Changes to a minibinder against a DUF5666 protein

The target is a DUF5666 domain-containing protein from Pseudomonadota.

Target sequence: MPQIKQVADGSLGIEGVDSGDGGFIPITLNYTASAVDCTMFTADRACIVKAIRGRVDVAGTGGACTAVIRKAASGTALASGTVLHTGSFNLVGTVNTQQTLVLSTTPSDLRLAAGDSIVFDLTGTPTSAVGAISVLLNPA

Starting binder sequence: SLVDEAEQIMRDIINEFNDVADKVSDPKIMFQEMLKIVERFRGKYLAAIAKAKAAGDPAGEDLAIVEHNNNLVLYLLVEDQLALQ

Here is the predicted structure of the unmutated complex.
């Protein structure tokens, strides 16, 4: 019988099942003031989105500026993709302070099929903004 | 502290899983019960996030978010195991 065990601080896994502990895929977008909507990653296999985290190095000065991270199947426009979280990443947020996005409470949103993309959907003007946002994926 | 509360939620779900694993011998039924546990604990993690946010406790808030996100991944892992039964 497979067992449930703690595999990291605060996380659970199933014994004998590869939960991605040894093979996860980290994707990072390092954005600047020239940031635009863009694709961050296209999956070549089924994946599960485990985390979306980021940090502001220099706060934007062009007013409110946010981003959402979406899943978009092949043929789906970036802005029509499924948002993977609640809230948004704040490009004018407190500098040097991590932001961890609350993932969608619909767990099936977090599954990528092969050919699905992770996309960055920016709203507002990122004047002077510098930072990074990362997505952690487990191969499925 | 609210960090301690978030950590206690994780210990509680482990205890509930171990109880189901000890009492249920049919793996299909076992994973069905575990899925129900994971769904119920989603509410506990969401409540912990809200509480830490209201208290202005960013360390507690961050841990509760991480644990909530891990619980969603765990849901998918249990769902996959159930499908193999």
């Amino acid at each position: 019988m497979p067992q449930i065990k703690q595999v990291a601080d605060g996380s659970l896994g199933i014994e004998g099942v590869d939960s991605g502990d040894g093979g996860f895929i980290p994707i990072t977008l390092n954005y600047t003031a020239s940031a635009v909507d863009c694709t961050m990653f296209t999956a070549d296999r089924a994946c599960i989105v485990k985390a979306i985290r980021g940090r502001v190095d220099v706060a934007g000065t062009g007013g409110a500026c946010t981003a959402v991270i979406r899943k978009a199947a092949s043929g789906t426009a970036l802005a029509s993709g499924t948002v993977l979280h609640t809230g948004s990443f704040n490009l004018v947020g407190t500098v040097n302070t991590q932001q961890t996005l609350v993932l969608s409470t619909t767990p099936s949103d977090l599954r990528l099929a092969a050919g699905d993309s992770i996309v960055f959907d920016l709203t507002g003007t990122p004047t002077s903004a510098v930072g990074a946002i990362s997505v952690l994926l487990n191969p499925a | 502290s609210l960090v301690d509360e978030a950590e206690q939620i994780m210990r509680d779900i482990i205890n509930e899983f171990n109880d189901v694993a000890d009492k249920v011998s049919d793996p299909k039924i076992m994973f069905q019960e575990m899925l129900k546990i994971v769904e119920r604990f989603r509410g506990k993690y969401l409540a912990a996030i809200a509480k830490a946010k209201a208290a202005g406790d960013p360390a507690g808030e961050d841990l509760a978010i991480v644990e909530h996100n891990n619980n969603l991944v765990l849901y998918l892992l249990v769902e996959d195991q159930l499908a193999l039964q």

All structures and binding changes described here are computational predictions, not experimental observations.

1. What happens to binding if we go with E79→D in the binder? Result: It is predicted to get much weaker. E79, on the binder's third helix, forms a salt bridge with target R111, whereas D79 makes no lasting contact. Aspartate keeps the charge but is one carbon shorter, so it probably cannot reach the arginine. The starting design remains the parent.

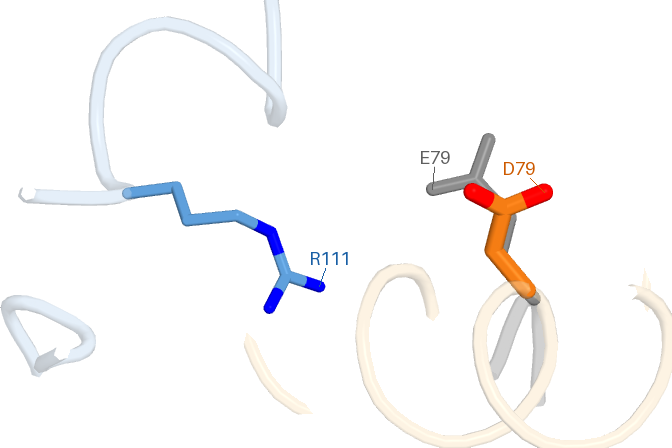
E79→D beside target R111, with the old side chain in gray, the new one in orange and target residues in blue. In every panel, a dashed line is a polar contact in that particular model; the text goes by what most predictions agree on, which may be fewer bonds.

2. Which label fits M34→F with L76→W: beneficial, detrimental or neutral? Result: Strongly detrimental, by prediction. In the parent, M34 on helix 2 touches target I4, while L76 on helix 3 nestles against target I48, P107 and R111. The new design cannot be placed reliably on the target. The aromatic rings may be too bulky, but neither can be blamed individually, and both are dropped.

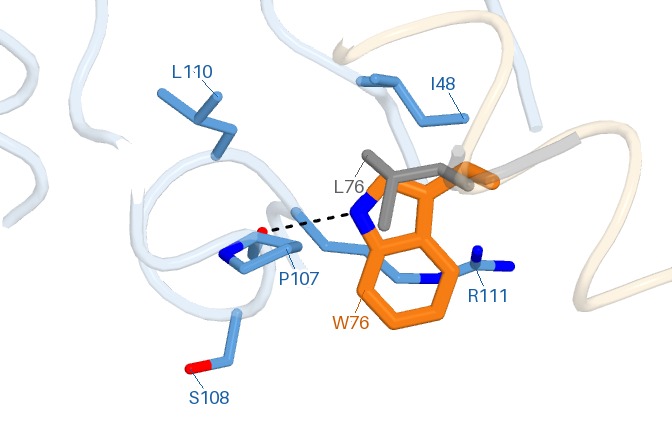
L76→W among target I48, P107, L110 and R111.

3. Is M30→R with I65→L likely to harm binding? Result: Yes, it is predicted to be very harmful. The parent's M30, on helix 2, meets target M1, and its I65, on helix 3, rests against target T100 and V102. How the altered binder would sit is uncertain, so contacts cannot show whether the added charge or the shifted branching is responsible. The parent stays.

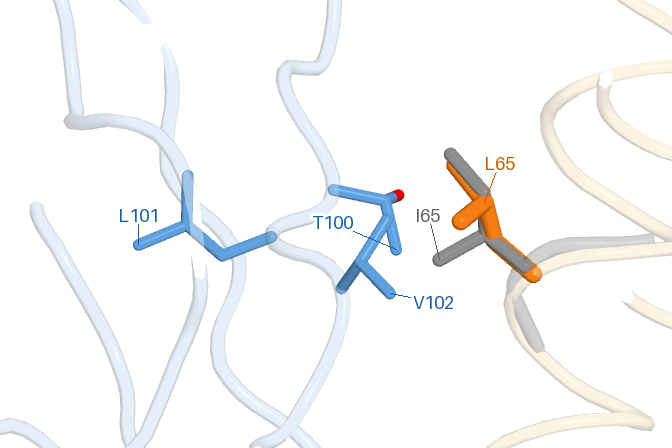
I65→L next to target T100, L101 and V102.

4. Is the M10→N design better, worse or the same as the parent for binding the target? Result: About the same, as modelled. M10 on helix 1 leans on target L12, while the smaller, polar asparagine only grazes target G10 and L12. Binder R42 also loses its hydrogen bond to the target T105 backbone and its contact with target P107. These losses appear tolerable, but the change is not kept.

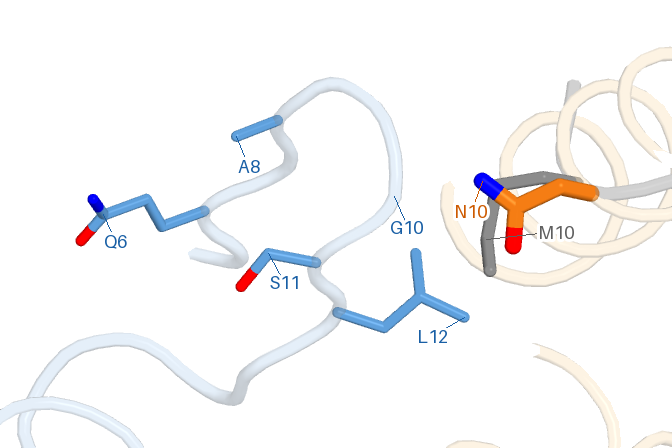
M10→N near target G10, S11 and L12.

5. What happens to binding with N70→S? Result: Predicted binding gets weaker. N70 on helix 3 lies against target S11. Serine keeps that contact and adds a hydrogen bond to the target L12 backbone. Elsewhere, binder L74 picks up target I4, and binder Q81 loses target V17. The contacts do not readily explain the decline, and an extra hydrogen bond is evidently no guarantee of improvement. N70 stays.

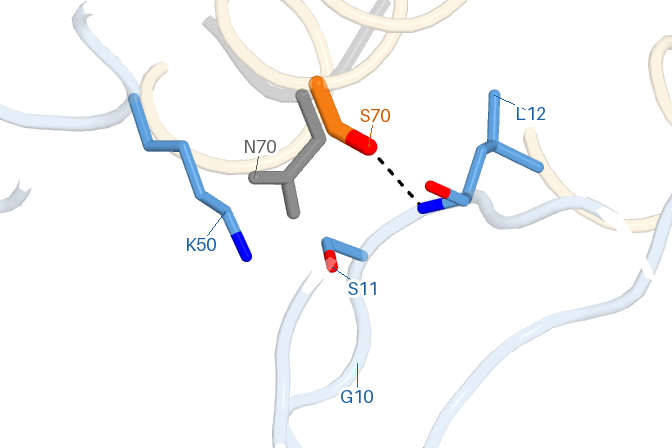
N70→S with target G10, S11, L12 and K50.

6. Would you call D62→E beneficial, detrimental or neutral? Result: Beneficial, in the prediction. D62 on helix 3 forms a salt bridge with target R53 and hydrogen bonds with target Q98 and T100. Glutamate keeps the hydrogen bonds but gives up the salt bridge, and binder N18 gains contact with target Q3. The longer side chain may reach its partners with less strain, though the contacts alone do not establish this. This design becomes the parent.

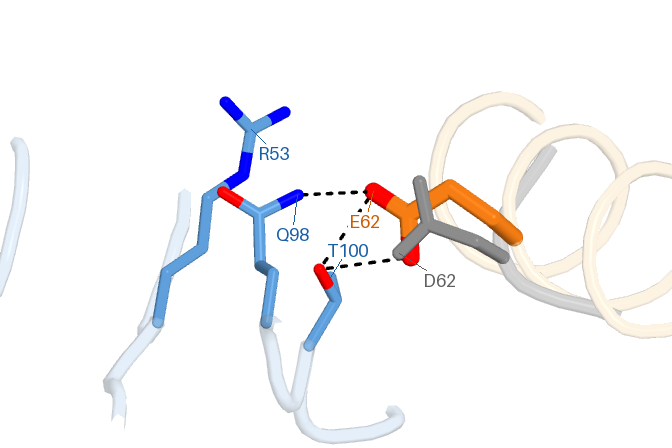
D62→E facing target R53, Q98 and T100.

7. Is L72→Y with Q81→Y likely to be harmful? Result: Yes, a large loss of binding is predicted. On helix 3, L72 fits among target L103, T105, P107 and L110. Y72 hydrogen bonds to the target backbone at T105 and T106 but leaves L103, and binder H68 loses its bond to that residue's backbone. Y81 touches target V17, as Q81 did. Crowding at position 72 is a plausible cause, although this design cannot separate the changes. Neither is kept.

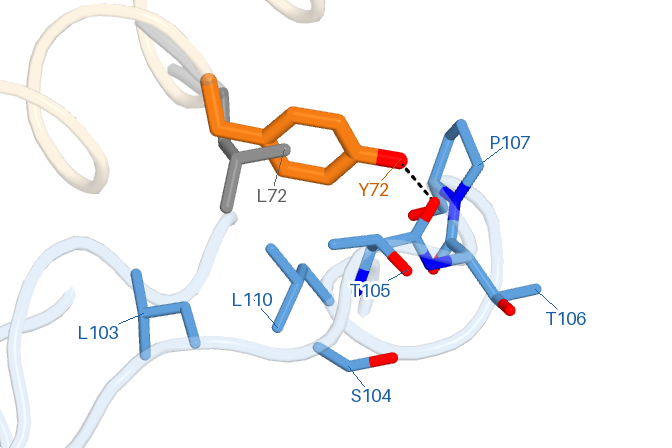
L72→Y amid target L103, T105, T106, P107 and L110.

8. Is A21→Y better, worse or the same compared with the parent? Result: Computed binding is about the same. A21 on helix 1 scarcely reaches target M1 and P2. Tyrosine covers target M1, P2 and Q3 and hydrogen bonds to the M1 backbone. However, binder N18 lets go of target Q3 and I4, and binder M30 loses target P2, so gains and losses may cancel. The parent is unchanged.

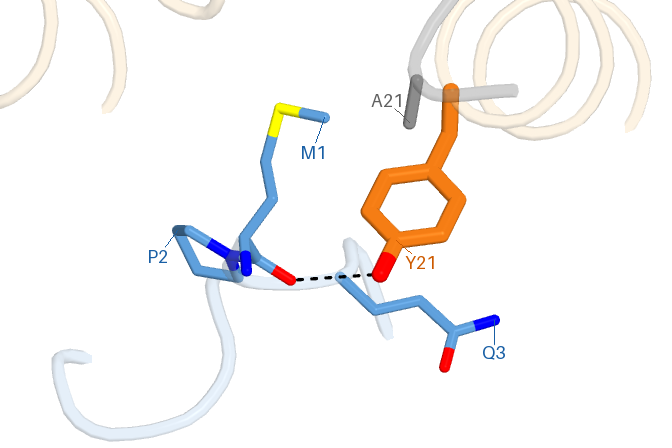
A21→Y alongside target M1, P2 and Q3.

9. What does Y75→V do to binding? Result: It is expected to get much weaker. Both side chains touch target P107 from helix 3, but with valine, binder R42 and L72 lose their own contacts with that proline. Aromatic rings stack well against proline, and the tyrosine may help hold this whole cluster together. Y75 is retained.

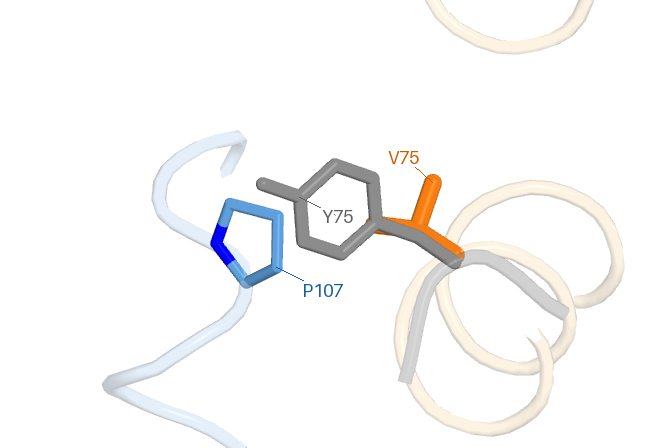
Y75→V next to target P107.

10. Which label suits M10→W with M30→R: beneficial, detrimental or neutral? Result: Neutral, as computed. W10 keeps methionine's contact with target L12 and extends to target S11. M30 sat against target P2, whereas R30 only skims the target's N-terminus. Binder F31, M34 and L77 gain contacts while binder N18 loses its own. The two changes could each be harmless or could offset one another, and neither is carried forward.

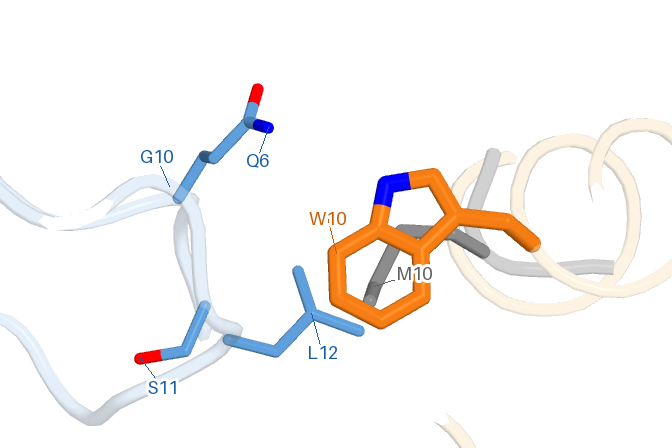
M10→W near target Q6, G10, S11 and L12.

11. Is N70→L likely to hurt binding? Result: Yes, severely, according to the prediction. The parent's N70 touches target S11, but the leucine design has no dependable bound arrangement, leaving its contacts unknown. Since serine also fared worse, the site may need both the size and the polarity of asparagine. The parent stands.

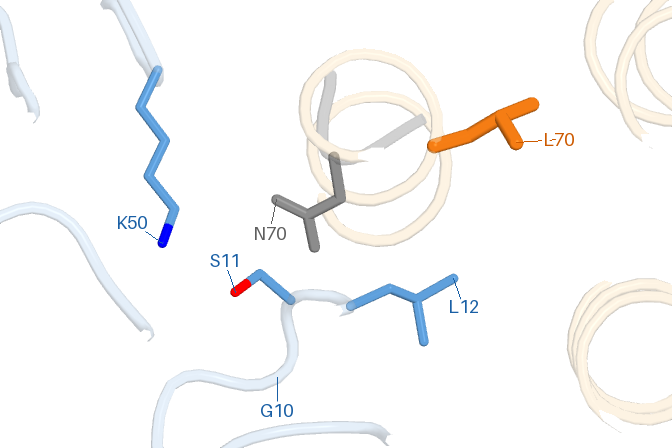
N70→L overlaid on the parent's pose, with target G10, S11, L12 and K50.

12. Does the M10→L design bind better, worse or the same as the parent? Result: Much the same, in the model. Leucine takes over methionine's contact with target L12, and nothing else shifts. One medium-sized hydrophobic side chain seems to serve as well as the other, and the parent keeps M10.

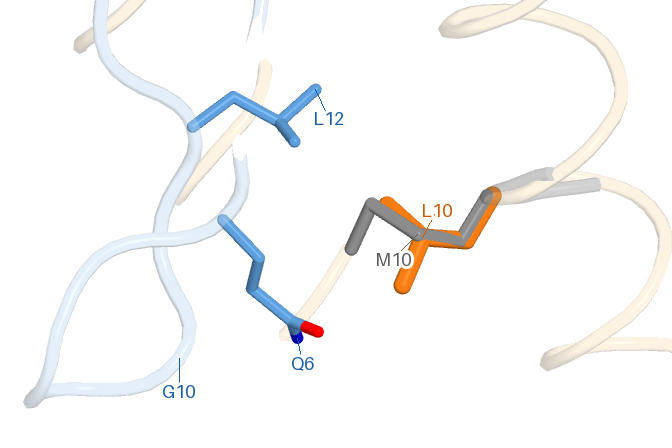
M10→L beside target Q6, G10 and L12.

13. What happens if we go with N69→H? Result: Predicted binding falls sharply. N69 on helix 3 hydrogen bonds to the target backbone at L101 and L103. Histidine keeps the L103 bond but trades L101 for target K50, while binder I49 and H68 both lose target V102. The asparagine amide, which can donate and accept hydrogen bonds, probably matches this backbone in a way the larger ring cannot. N69 stays.

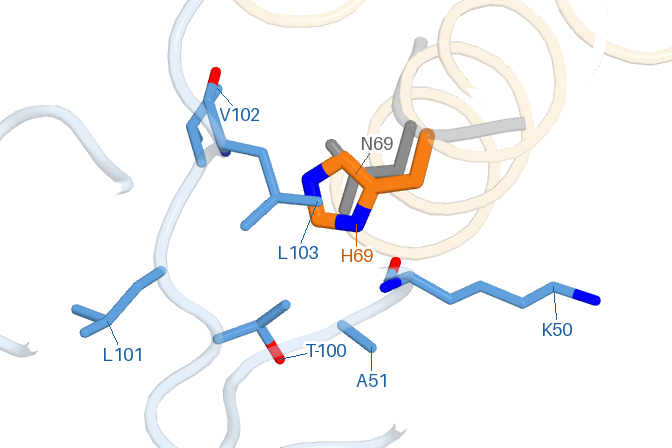
N69→H with target K50, L101, V102 and L103.

14. Is D80→H beneficial, detrimental or neutral? Result: It is predicted to be highly detrimental. D80, near the end of helix 3, makes a salt bridge with target R111, and histidine finds no consistent partner. Losing the negative charge is the likely cause. Together with design 1, this suggests that the arginine needs both of the binder's neighboring acids. The change is dropped.

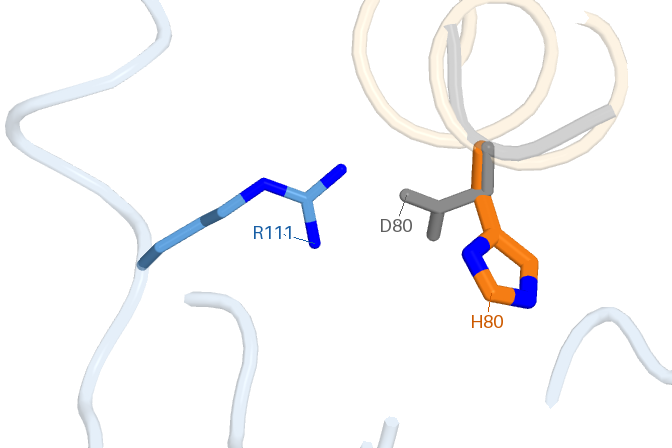
D80→H opposite target R111.

15. Is M10→I likely to be harmful to binding? Result: No, it is expected to be neutral. Where methionine rests on target L12, isoleucine only brushes target Q6 and L12. As with asparagine, loosening this contact costs little, which suggests that binder position 10 contributes little to the interface. The parent remains.

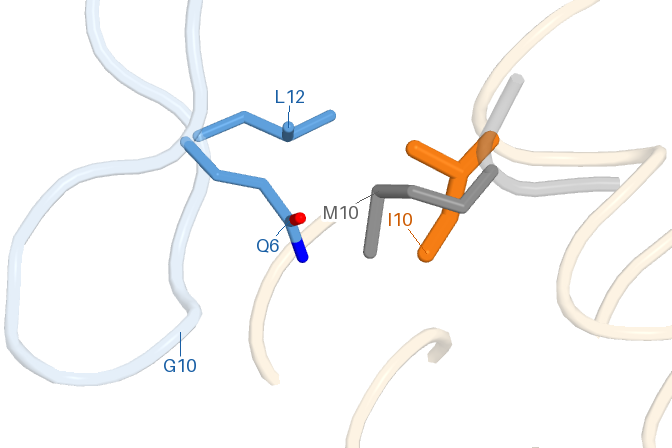
M10→I close to target Q6, G10 and L12.

16. Is the L72→W design better, worse or the same as the parent? Result: Far worse, by prediction. Tryptophan retains leucine's contacts with target T105, P107 and L110 and hydrogen bonds to the target S104 backbone, but loses target L103. Binder R42, L46 and H68 also lose interactions along this stretch. The pattern resembles that of tyrosine in design 7, suggesting that a large ring pries its neighbors off the target. L72 is kept.

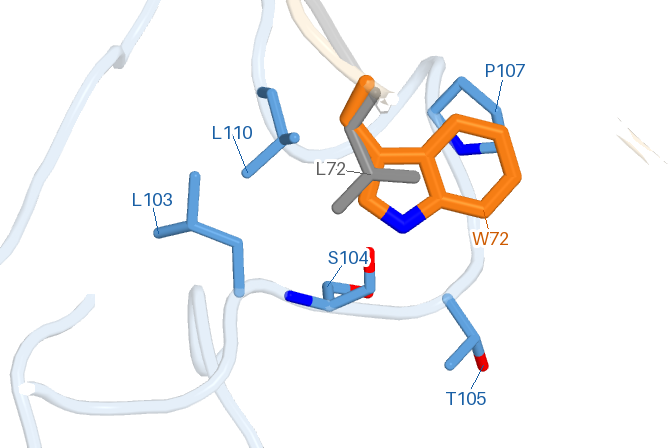
L72→W among target L103, S104, T105, P107 and L110.

17. What happens to binding with F31→Y and V38→A together? Result: It is predicted to improve. Both sit on helix 2. Position 31 only grazes target P2 before and after, and position 38 has no persistent target contact in either form. Elsewhere, binder M34 gains target I4 and binder V78 gains target I14. The benefit may be indirect, through a resettling of the helices, and cannot be assigned to either change alone. Both are kept.

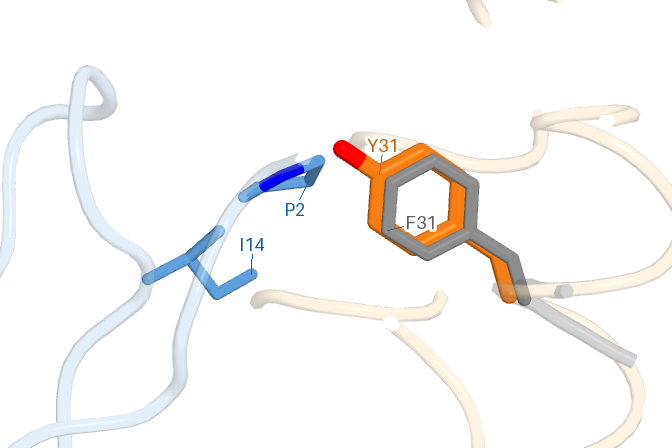
F31→Y with target P2 and I14.

The best design overall is design 17, which carries F31→Y, V38→A and D62→E. It is predicted to bind far better than the starting design, and its interface is modelled with confidence.

Final binder sequence: SLVDEAEQIMRDIINEFNDVADKVSDPKIMYQEMLKIAERFRGKYLAAIAKAKAAGDPAGEELAIVEHNNNLVLYLLVEDQLALQ

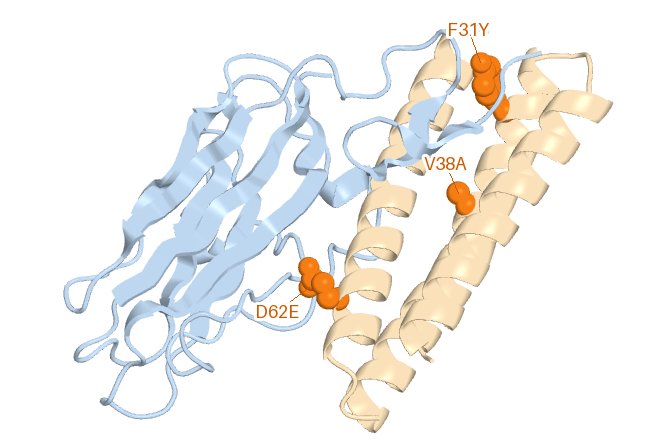
The whole final complex, with the target in pale blue, the binder in pale orange and side chains that differ from the start as orange spheres.

What does this target want from a binder? The predictions favor an interface carried mainly by helix 3. Target R111 is best served by glutamate at binder position 79 and aspartate at 80. The hydrophobic patch around target L103, P107 and L110 suits leucine at binder position 72 and tyrosine at 75. Asparagines are preferred at binder positions 69 and 70, where both hydrogen bond to the target backbone in the final model, and glutamate is preferred to aspartate at 62, facing target Q98 and T100.

Binder I65 and L76 seem worth keeping, as do Y31 and A38, although the evidence comes only from paired changes. Binder position 10 accepts varied side chains, and a tyrosine at 21 brings no net gain. The predictions argue against shortening the acid at 79 or removing the one at 80, placing large rings at 72, shrinking 75 to valine, or replacing either asparagine, even when the substitute offers a new hydrogen bond.